# Reading the interface of a flavodoxin minibinder

The starting design is a 69-residue minibinder with two helices and a tail, set against a Terrabacteria group flavodoxin.

Target: MADVLLVYWSGTGNTEMMAEKIKEGLENAGVFVDYKKVDEMSPSEVSSYEKVVFGCPSMGVELLEEDEFEPFFEVAEKELSGKKVALFGSYGWGEGEWMDGWIDRVKETGAVLYETGLKVNSTPSSEEEVACVQFGEGFAKF

Starting binder: QAFDEAGRAEAEARYRRMREEFAEILKEKRRAKRNGEAAMSPDEERRLAEMKEELRRMERRMGFPYARN

Co-folded model of the target and the binder:
Amino acid sequence: MADVLLVYWSGTGNTEMMAEKIKEGLENAGVFVDYKKVDEMSPSEVSSYEKVVFGCPSMGVELLEEDEFEPFFEVAEKELSGKKVALFGSYGWGEGEWMDGWIDRVKETGAVLYETGLKVNSTPSSEEEVACVQFGEGFAKF
Amino acid sequence: QAFDEAGRAEAEARYRRMREEFAEILKEKRRAKRNGEAAMSPDEERRLAEMKEELRRMERRMGFPYARN
């Protein structure tokens, strides 16, 4: 069993680029990571991890992705009480409002949220890639 | 296509107000489902769907990027 689950959805690859850098940060800190897309596991399997990183971009109307991620998360969120959770994703417009709602939703589960969610507008810059690595390193020690 | 600065700001403000209303309704729907309370009525579901479609139309008119990740 891995120390951390990192599970995500990505459309055009921006959130996946973040996921890869966060995974790098977790590994730099010496943790073993299960790295999965939402279609590679059952959402109930989240119950087996004490630390979970979720990635999902902002999709229209500032919602989580509706076809694959939202159904996954509706089941997974029931398993989060007491677990350590981190959130990340990319957005294309606005100021990352989807993350605010997602944070509230996670806090209502009884999860212990790491920081305030990591947001990147569009493709991560070099500086934002460093921030993703640091986010993973920090969550590994959280 | 191009908005003047004031027209764009007004359109964005209108979008944000409707999106905030939509988000509050959706939050309550999730809370009720989580607590085992009564589901929204068909009329309420239809109104929520109409708000979502209007928000999507606003996004298209304002040229929001389609490539989301």

The helices rest on target Val61 and form salt bridges with nearby glutamates, while the first helix and tail meet target Trp93. All structures and binding effects here are computed, with nothing measured experimentally. Each step changes the template, meaning the best binder so far.

## Step 1: phenylalanine 22 to tyrosine, leucine 26 to serine

In the first helix, Phe22 rests on target Val61 and Leu63, and Leu26 grazes that leucine. Relative to the template, this variant reduces predicted binding. No reliable pose emerges, perhaps because both changes bring hydroxyls to a greasy patch.

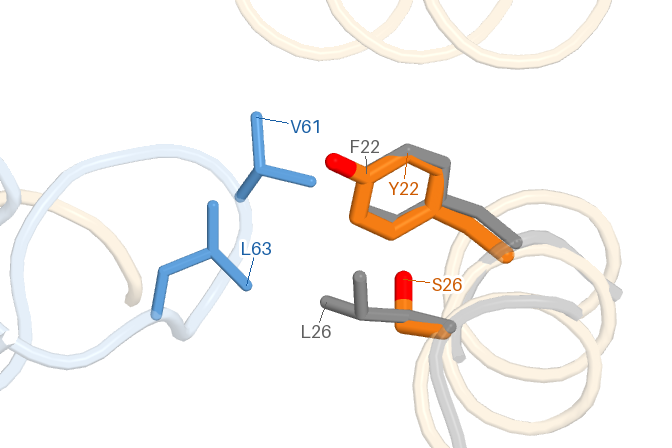
Tyr22 and Ser26 overlaid on the earlier pose near target Val61 and Leu63, with old side chains gray, new ones orange and target residues blue. Each close-up shows one of several predicted models, with close polar atoms joined by dashes; only those that persist from model to model count as bonds in the text.

## Step 2: arginine 68 to proline

Arg68, in the tail, brushes target Gly11 and Thr12. Bearing proline, the binder is predicted to bind about as strongly. Pro68 hydrogen-bonds through its backbone to target Thr12 and touches Met59, without evident benefit. The template stays.

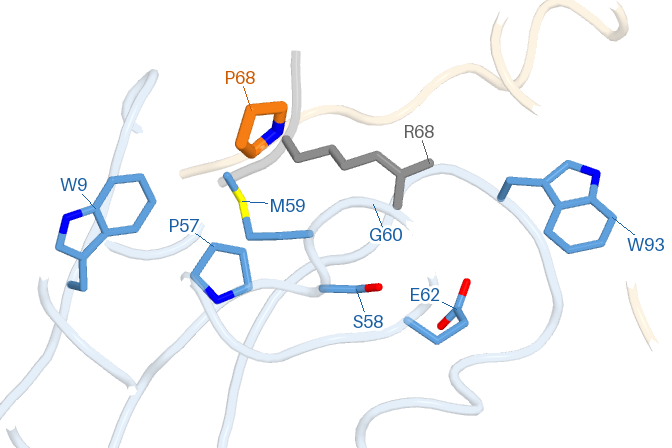
Arginine 68 to proline, near target Met59 and Trp93.

## Step 3: arginine 68 to lysine

The same lightly engaged arginine becomes a smaller cation. The model indicates improved binding, and Lys68 is carried forward. Its backbone bonds to target Thr12, but so did proline's, so that bond alone cannot explain the gain.

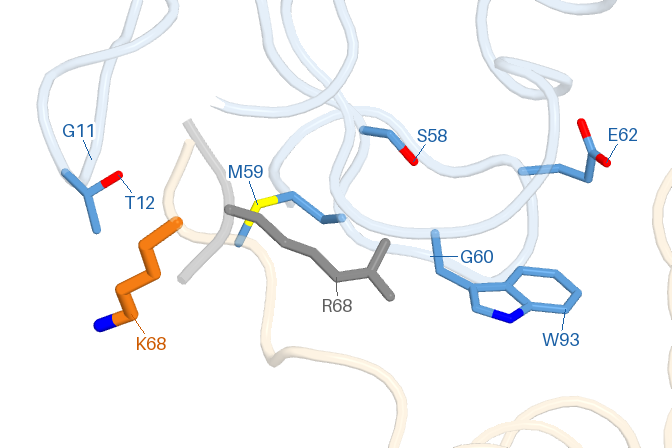
Arginine 68 to lysine, near target Gly11 and Thr12.

## Step 4: tyrosine 15 to tryptophan, phenylalanine 64 to arginine, proline 65 to aspartate

Tyr15 in the first helix and Phe64 and Pro65 in the tail all contact target Trp93, with Pro65 also touching Gly92. Together, the changes greatly improve predicted binding, and all are kept.

Trp15 lies against target Val61, Glu62 and Glu97. Arg64 retains the Trp93 contact, while Asp65 only skims it. Binder Glu12 and Arg16 leave that ring, and binder Asn69 gains hydrogen bonds to target Ser58. Arginine can pair its charge with an aromatic face, and losing proline may let the tail settle, but no change can be credited individually.

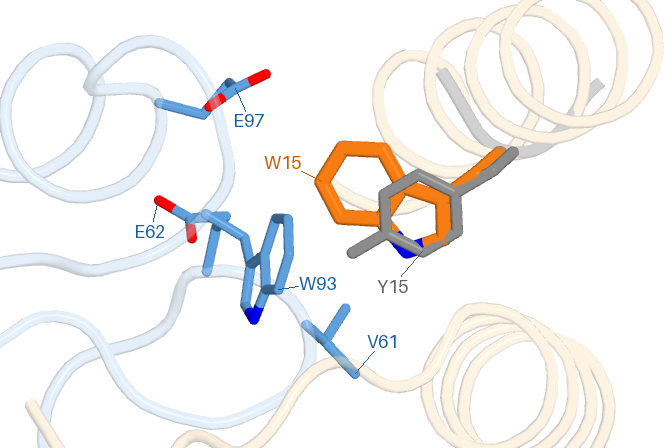
Tyrosine 15 to tryptophan, with target Val61, Glu62, Trp93 and Glu97.

## Step 5: methionine 18 to valine, asparagine 35 to aspartate

Neither first-helix residue touches the target consistently. With these substitutions, the binder is expected to bind more strongly, and it becomes the template. Both positions remain out of contact, but binder Arg56 trades packing for a salt bridge to target Glu66, and binder Tyr66 meets target Glu62. Any effect is presumably indirect.

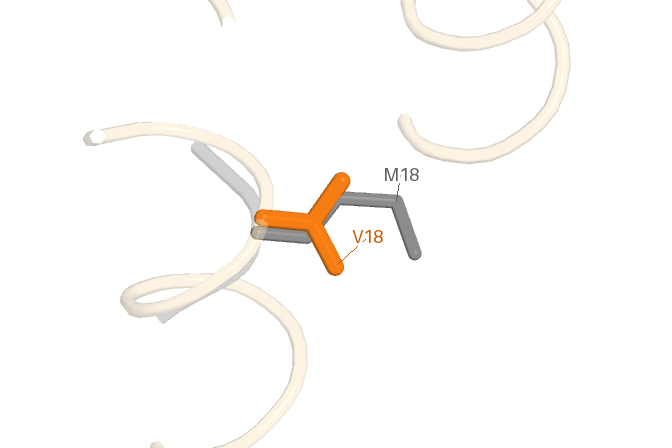
Methionine 18 to valine, with no target residue close enough to draw.

## Step 6: lysine 52 to methionine, asparagine 69 to tyrosine

Lys52, in the second helix, pairs with target Glu66. Asn69 hydrogen-bonds to target Thr12, Ser58, Ser90 and Gly92 and nestles against Tyr91 and Trp93. The model indicates severely impaired binding, so the template stands.

Methionine cannot form the salt bridge. Tyr69 keeps backbone bonds to target Thr12 and leans on Met59 and Gly92, but loses the other hydrogen bonds. Either loss could be responsible.

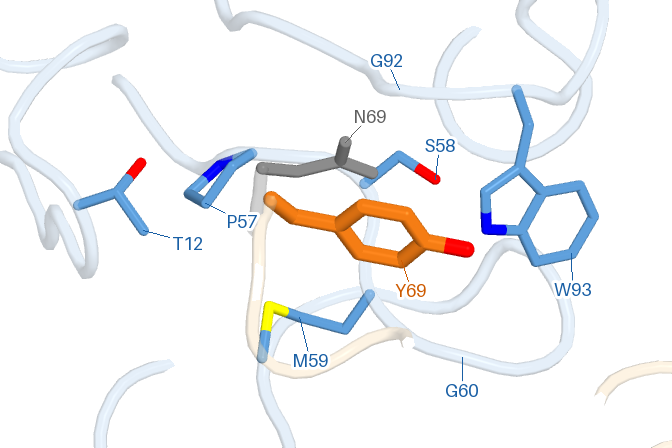
Asparagine 69 to tyrosine, near target Thr12, Ser58 and Gly92.

## Step 7: glycine 63 to phenylalanine

Gly63, at the start of the tail, makes glancing contact with target Trp93. This change sharply reduces predicted binding and is dropped. No dependable pose is found. The tail may need glycine's unusual backbone angles, or lack room for a side chain here.

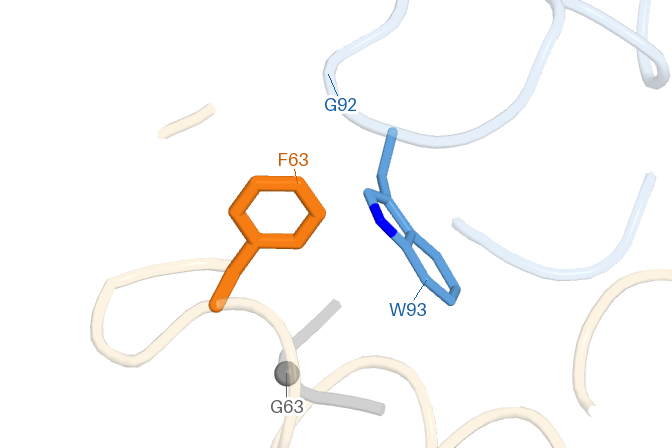
Glycine 63 to phenylalanine, beside target Gly92 and Trp93.

## Step 8: arginine 64 to leucine, alanine 67 to tyrosine

Arg64 lies on target Trp93, and Ala67 just reaches Thr12. Carrying both changes, the binder is predicted to bind much less strongly, and neither is kept.

Leu64 still touches the ring, and Tyr67 hydrogen-bonds to the backbone of target Met59 and Gly60. However, binder Tyr66 loses target Glu62, and binder Asn69 loses target Ser90. The new contacts seem to come at the expense of existing ones.

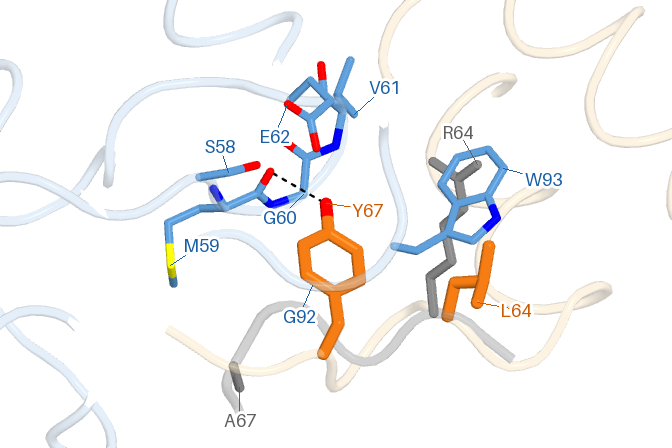
Tyr67 and Leu64 near target Met59, Gly60 and Trp93, with the old binder overlaid on the new pose.

## Step 9: arginine 56 to lysine, arginine 64 to lysine, asparagine 69 to histidine

Arg56 pairs with target Glu66, Arg64 covers target Trp93, and Asn69 anchors the tail's tip. The model reports far weaker binding, leaving the template in place.

Lys56 touches target Val61 without the salt bridge, Lys64 stays on Trp93, and His69 merely brushes Thr12. Preserving charge does not preserve every interaction, and histidine may fit poorly where asparagine's amide sat.

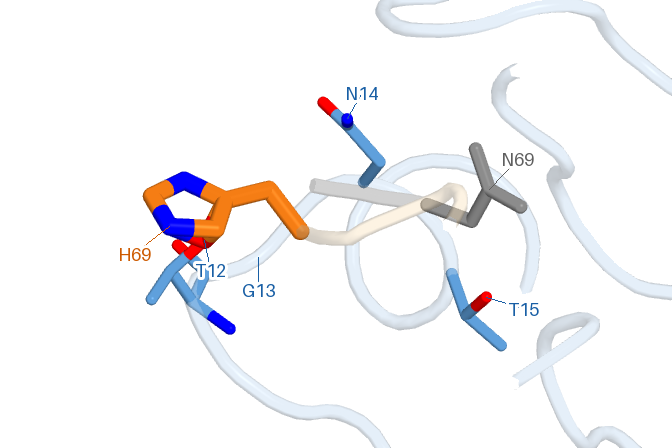
Asparagine 69 to histidine near target Thr12 and Asn14, with the old binder overlaid on the new pose.

## Step 10: arginine 19 to tyrosine, arginine 64 to tyrosine, alanine 67 to arginine

Arg19, in the first helix, hydrogen-bonds to the backbone of target Val61 and Glu62 and lies against Glu62 and Glu97. Arg64 contacts target Trp93, and Ala67 skims Thr12. The combination greatly reduces predicted binding and is discarded.

Tyr19 keeps the packing but loses the backbone bonds, along with a positive charge that probably suits these glutamates. Tyr64 rests on target Gly92 and Trp93, while Arg67 hardly engages.

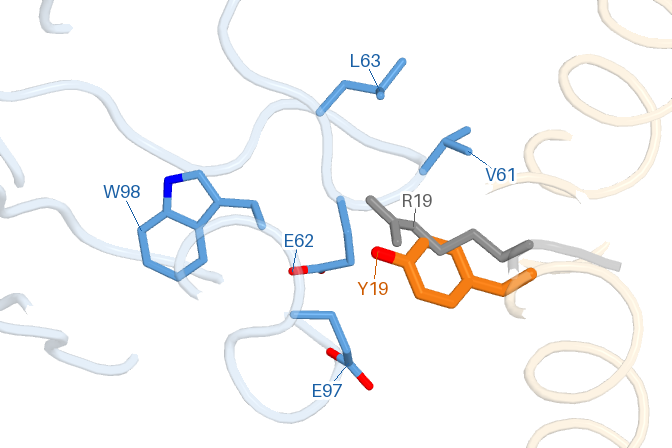
Arginine 19 to tyrosine, with target Val61, Glu62 and Glu97.

## Step 11: glycine 63 to alanine, lysine 68 to arginine

Gly63 grazes target Trp93, and Lys68's backbone bonds to target Thr12. With this pair, the binder is expected to bind far more weakly, so the template remains. The pose is unresolved. Since earlier designs docked with Arg68, suspicion falls on replacing glycine, though this step does not isolate it.

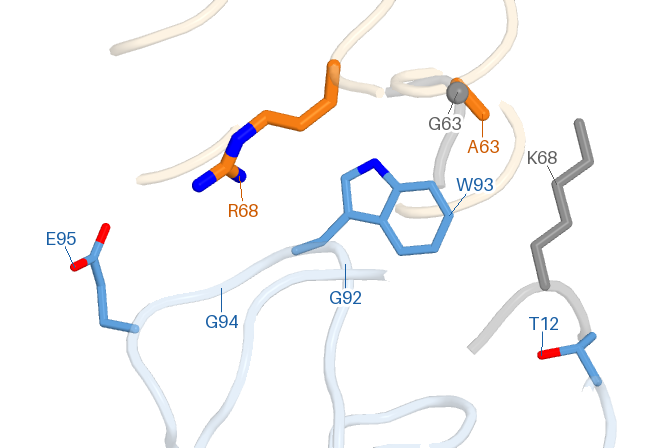
Arg68 and Ala63 overlaid on the earlier pose, near target Thr12 and Trp93.

## Step 12: arginine 19 to tyrosine, leucine 48 to alanine, arginine 64 to tyrosine

Arg19 holds the target backbone at Val61 and Glu62, and Arg64 meets target Trp93. Leu48, in the second helix, has no lasting target contact. The model indicates heavily impaired binding, and nothing is kept.

The tyrosines sit as in step 10, and Ala48 stays out of contact. Binder Phe22 also loses target Leu63, and binder Arg30 loses target Glu70. The repeated result implicates the shared arginine replacements without separating them.

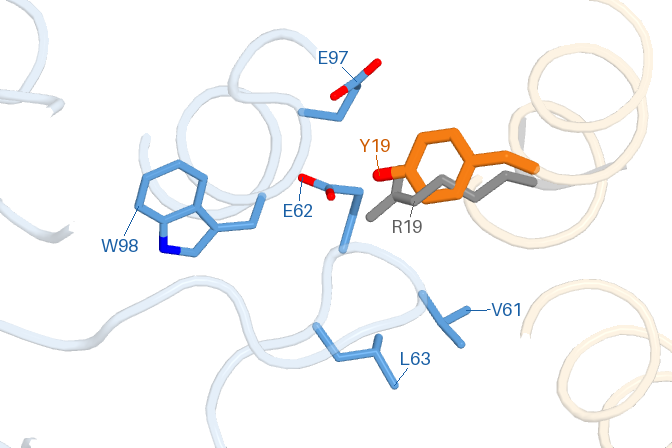
Arginine 19 to tyrosine, near target Glu62, Leu63 and Glu97.

## Step 13: tryptophan 15 to tyrosine, arginine 64 to phenylalanine

Trp15 rests on target Glu62 and Glu97, and Arg64 on Trp93. Restoring the starting residues greatly reduces predicted binding, so the template holds.

Tyr15 and Phe64 both contact target Trp93, as binder Glu12 and Arg16 do again, while binder Arg19 loses its bond to target Glu62. Asp65 is still present, so it seems insufficient to explain step 4's gain.

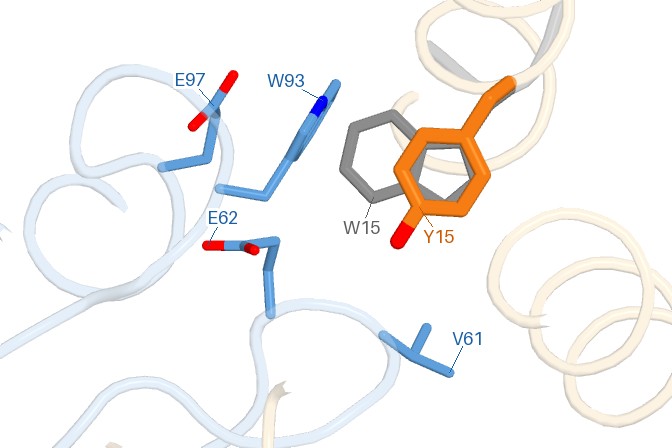
Tryptophan 15 to tyrosine, with target Glu62, Trp93 and Glu97.

## Step 14: methionine 51 to leucine

Met51, in the second helix, makes no persistent target contact. Bearing leucine, the binder is predicted to bind less strongly, and methionine stays. Leu51 is also out of contact, although binder Tyr66 stops packing against target Glu62. The contacts do not reveal why.

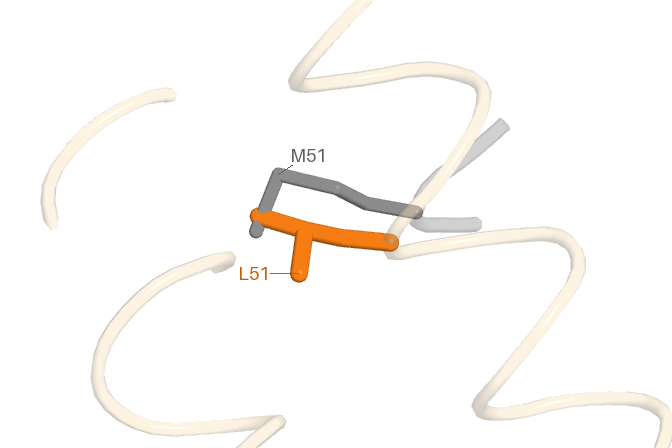
Methionine 51 to leucine, with no target residue near enough to show.

## Step 15: lysine 33 to arginine, lysine 52 to arginine, leucine 55 to phenylalanine

Lys33 and Lys52 pair with target Glu74 and Glu66 respectively, and Leu55 touches target Val61. The model reports much weaker binding, and the changes are dropped. No trustworthy pose results. Charges are preserved, so added bulk is a plausible cause, though its location is uncertain.

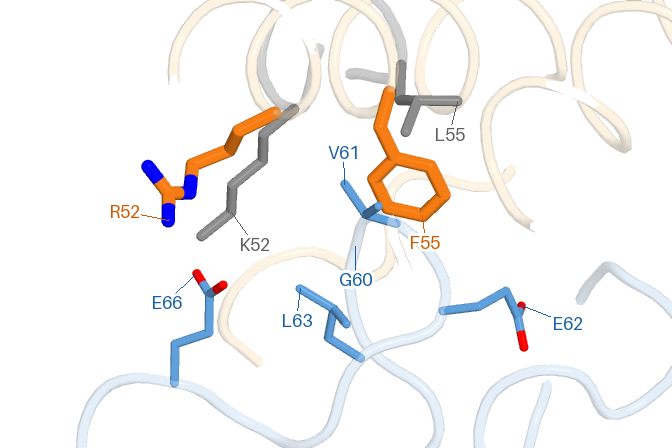
Arg52 and Phe55 overlaid on the earlier pose, near target Val61 and Glu66.

## Step 16: arginine 19 to asparagine, arginine 64 to phenylalanine

Arg19 bonds to the backbone of target Val61 and Glu62, and Arg64 lies on target Trp93. This variant sharply reduces predicted binding and is not kept. It has no convincing pose. Asparagine may be too short to reach that backbone, and both positions lose positive charge beside an acidic surface.

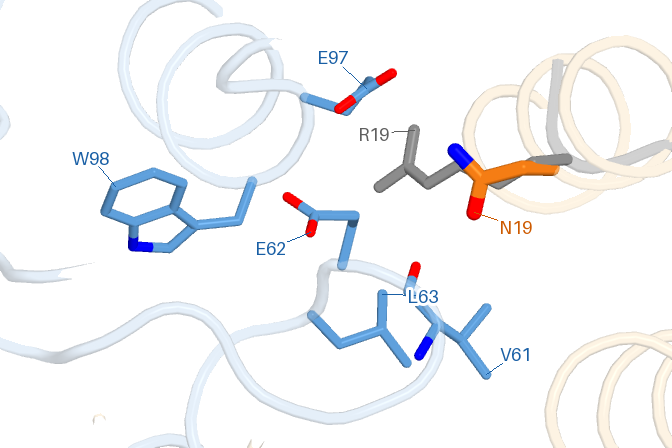
Arginine 19 to asparagine overlaid on the earlier pose, near target Val61, Glu62 and Glu97.

## What this target wants

The best design comes from step 5 and carries Trp15, Val18, Asp35, Arg64, Asp65 and Lys68. It has a confidently modelled interface and is predicted to bind far better than the start.

Final binder: QAFDEAGRAEAEARWRRVREEFAEILKEKRRAKRDGEAAMSPDEERRLAEMKEELRRMERRMGRDYAKN

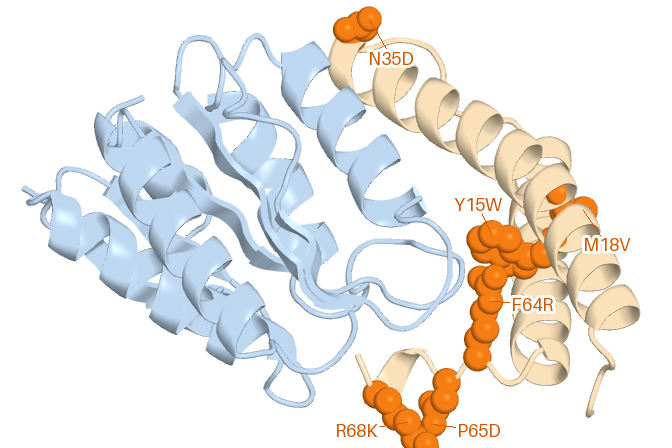
The final complex, with the target pale blue, the binder pale orange and changed side chains as orange spheres.

The predictions favor hydrophobic Phe22 and Leu55 on the target's Val61 patch, with binder Trp15 and Arg19 against target Glu62 and Glu97. They also favor cationic side chains at binder positions 27, 30, 33, 34, 52 and 56, facing target Glu66, Glu70, Glu74 and Glu108.

In the tail, the preferred arrangement has Gly63, Arg64 and Tyr66 beside target Trp93, then Lys68 and a small, polar Asn69 bonding to the target's loops.

The modelled results argue against enlarging Gly63, putting rings at 69, replacing Arg19 or Arg64, or making the hydrophobic patch polar. Apart from phenylalanine at 63, those warnings rest on combined changes, so each is tentative.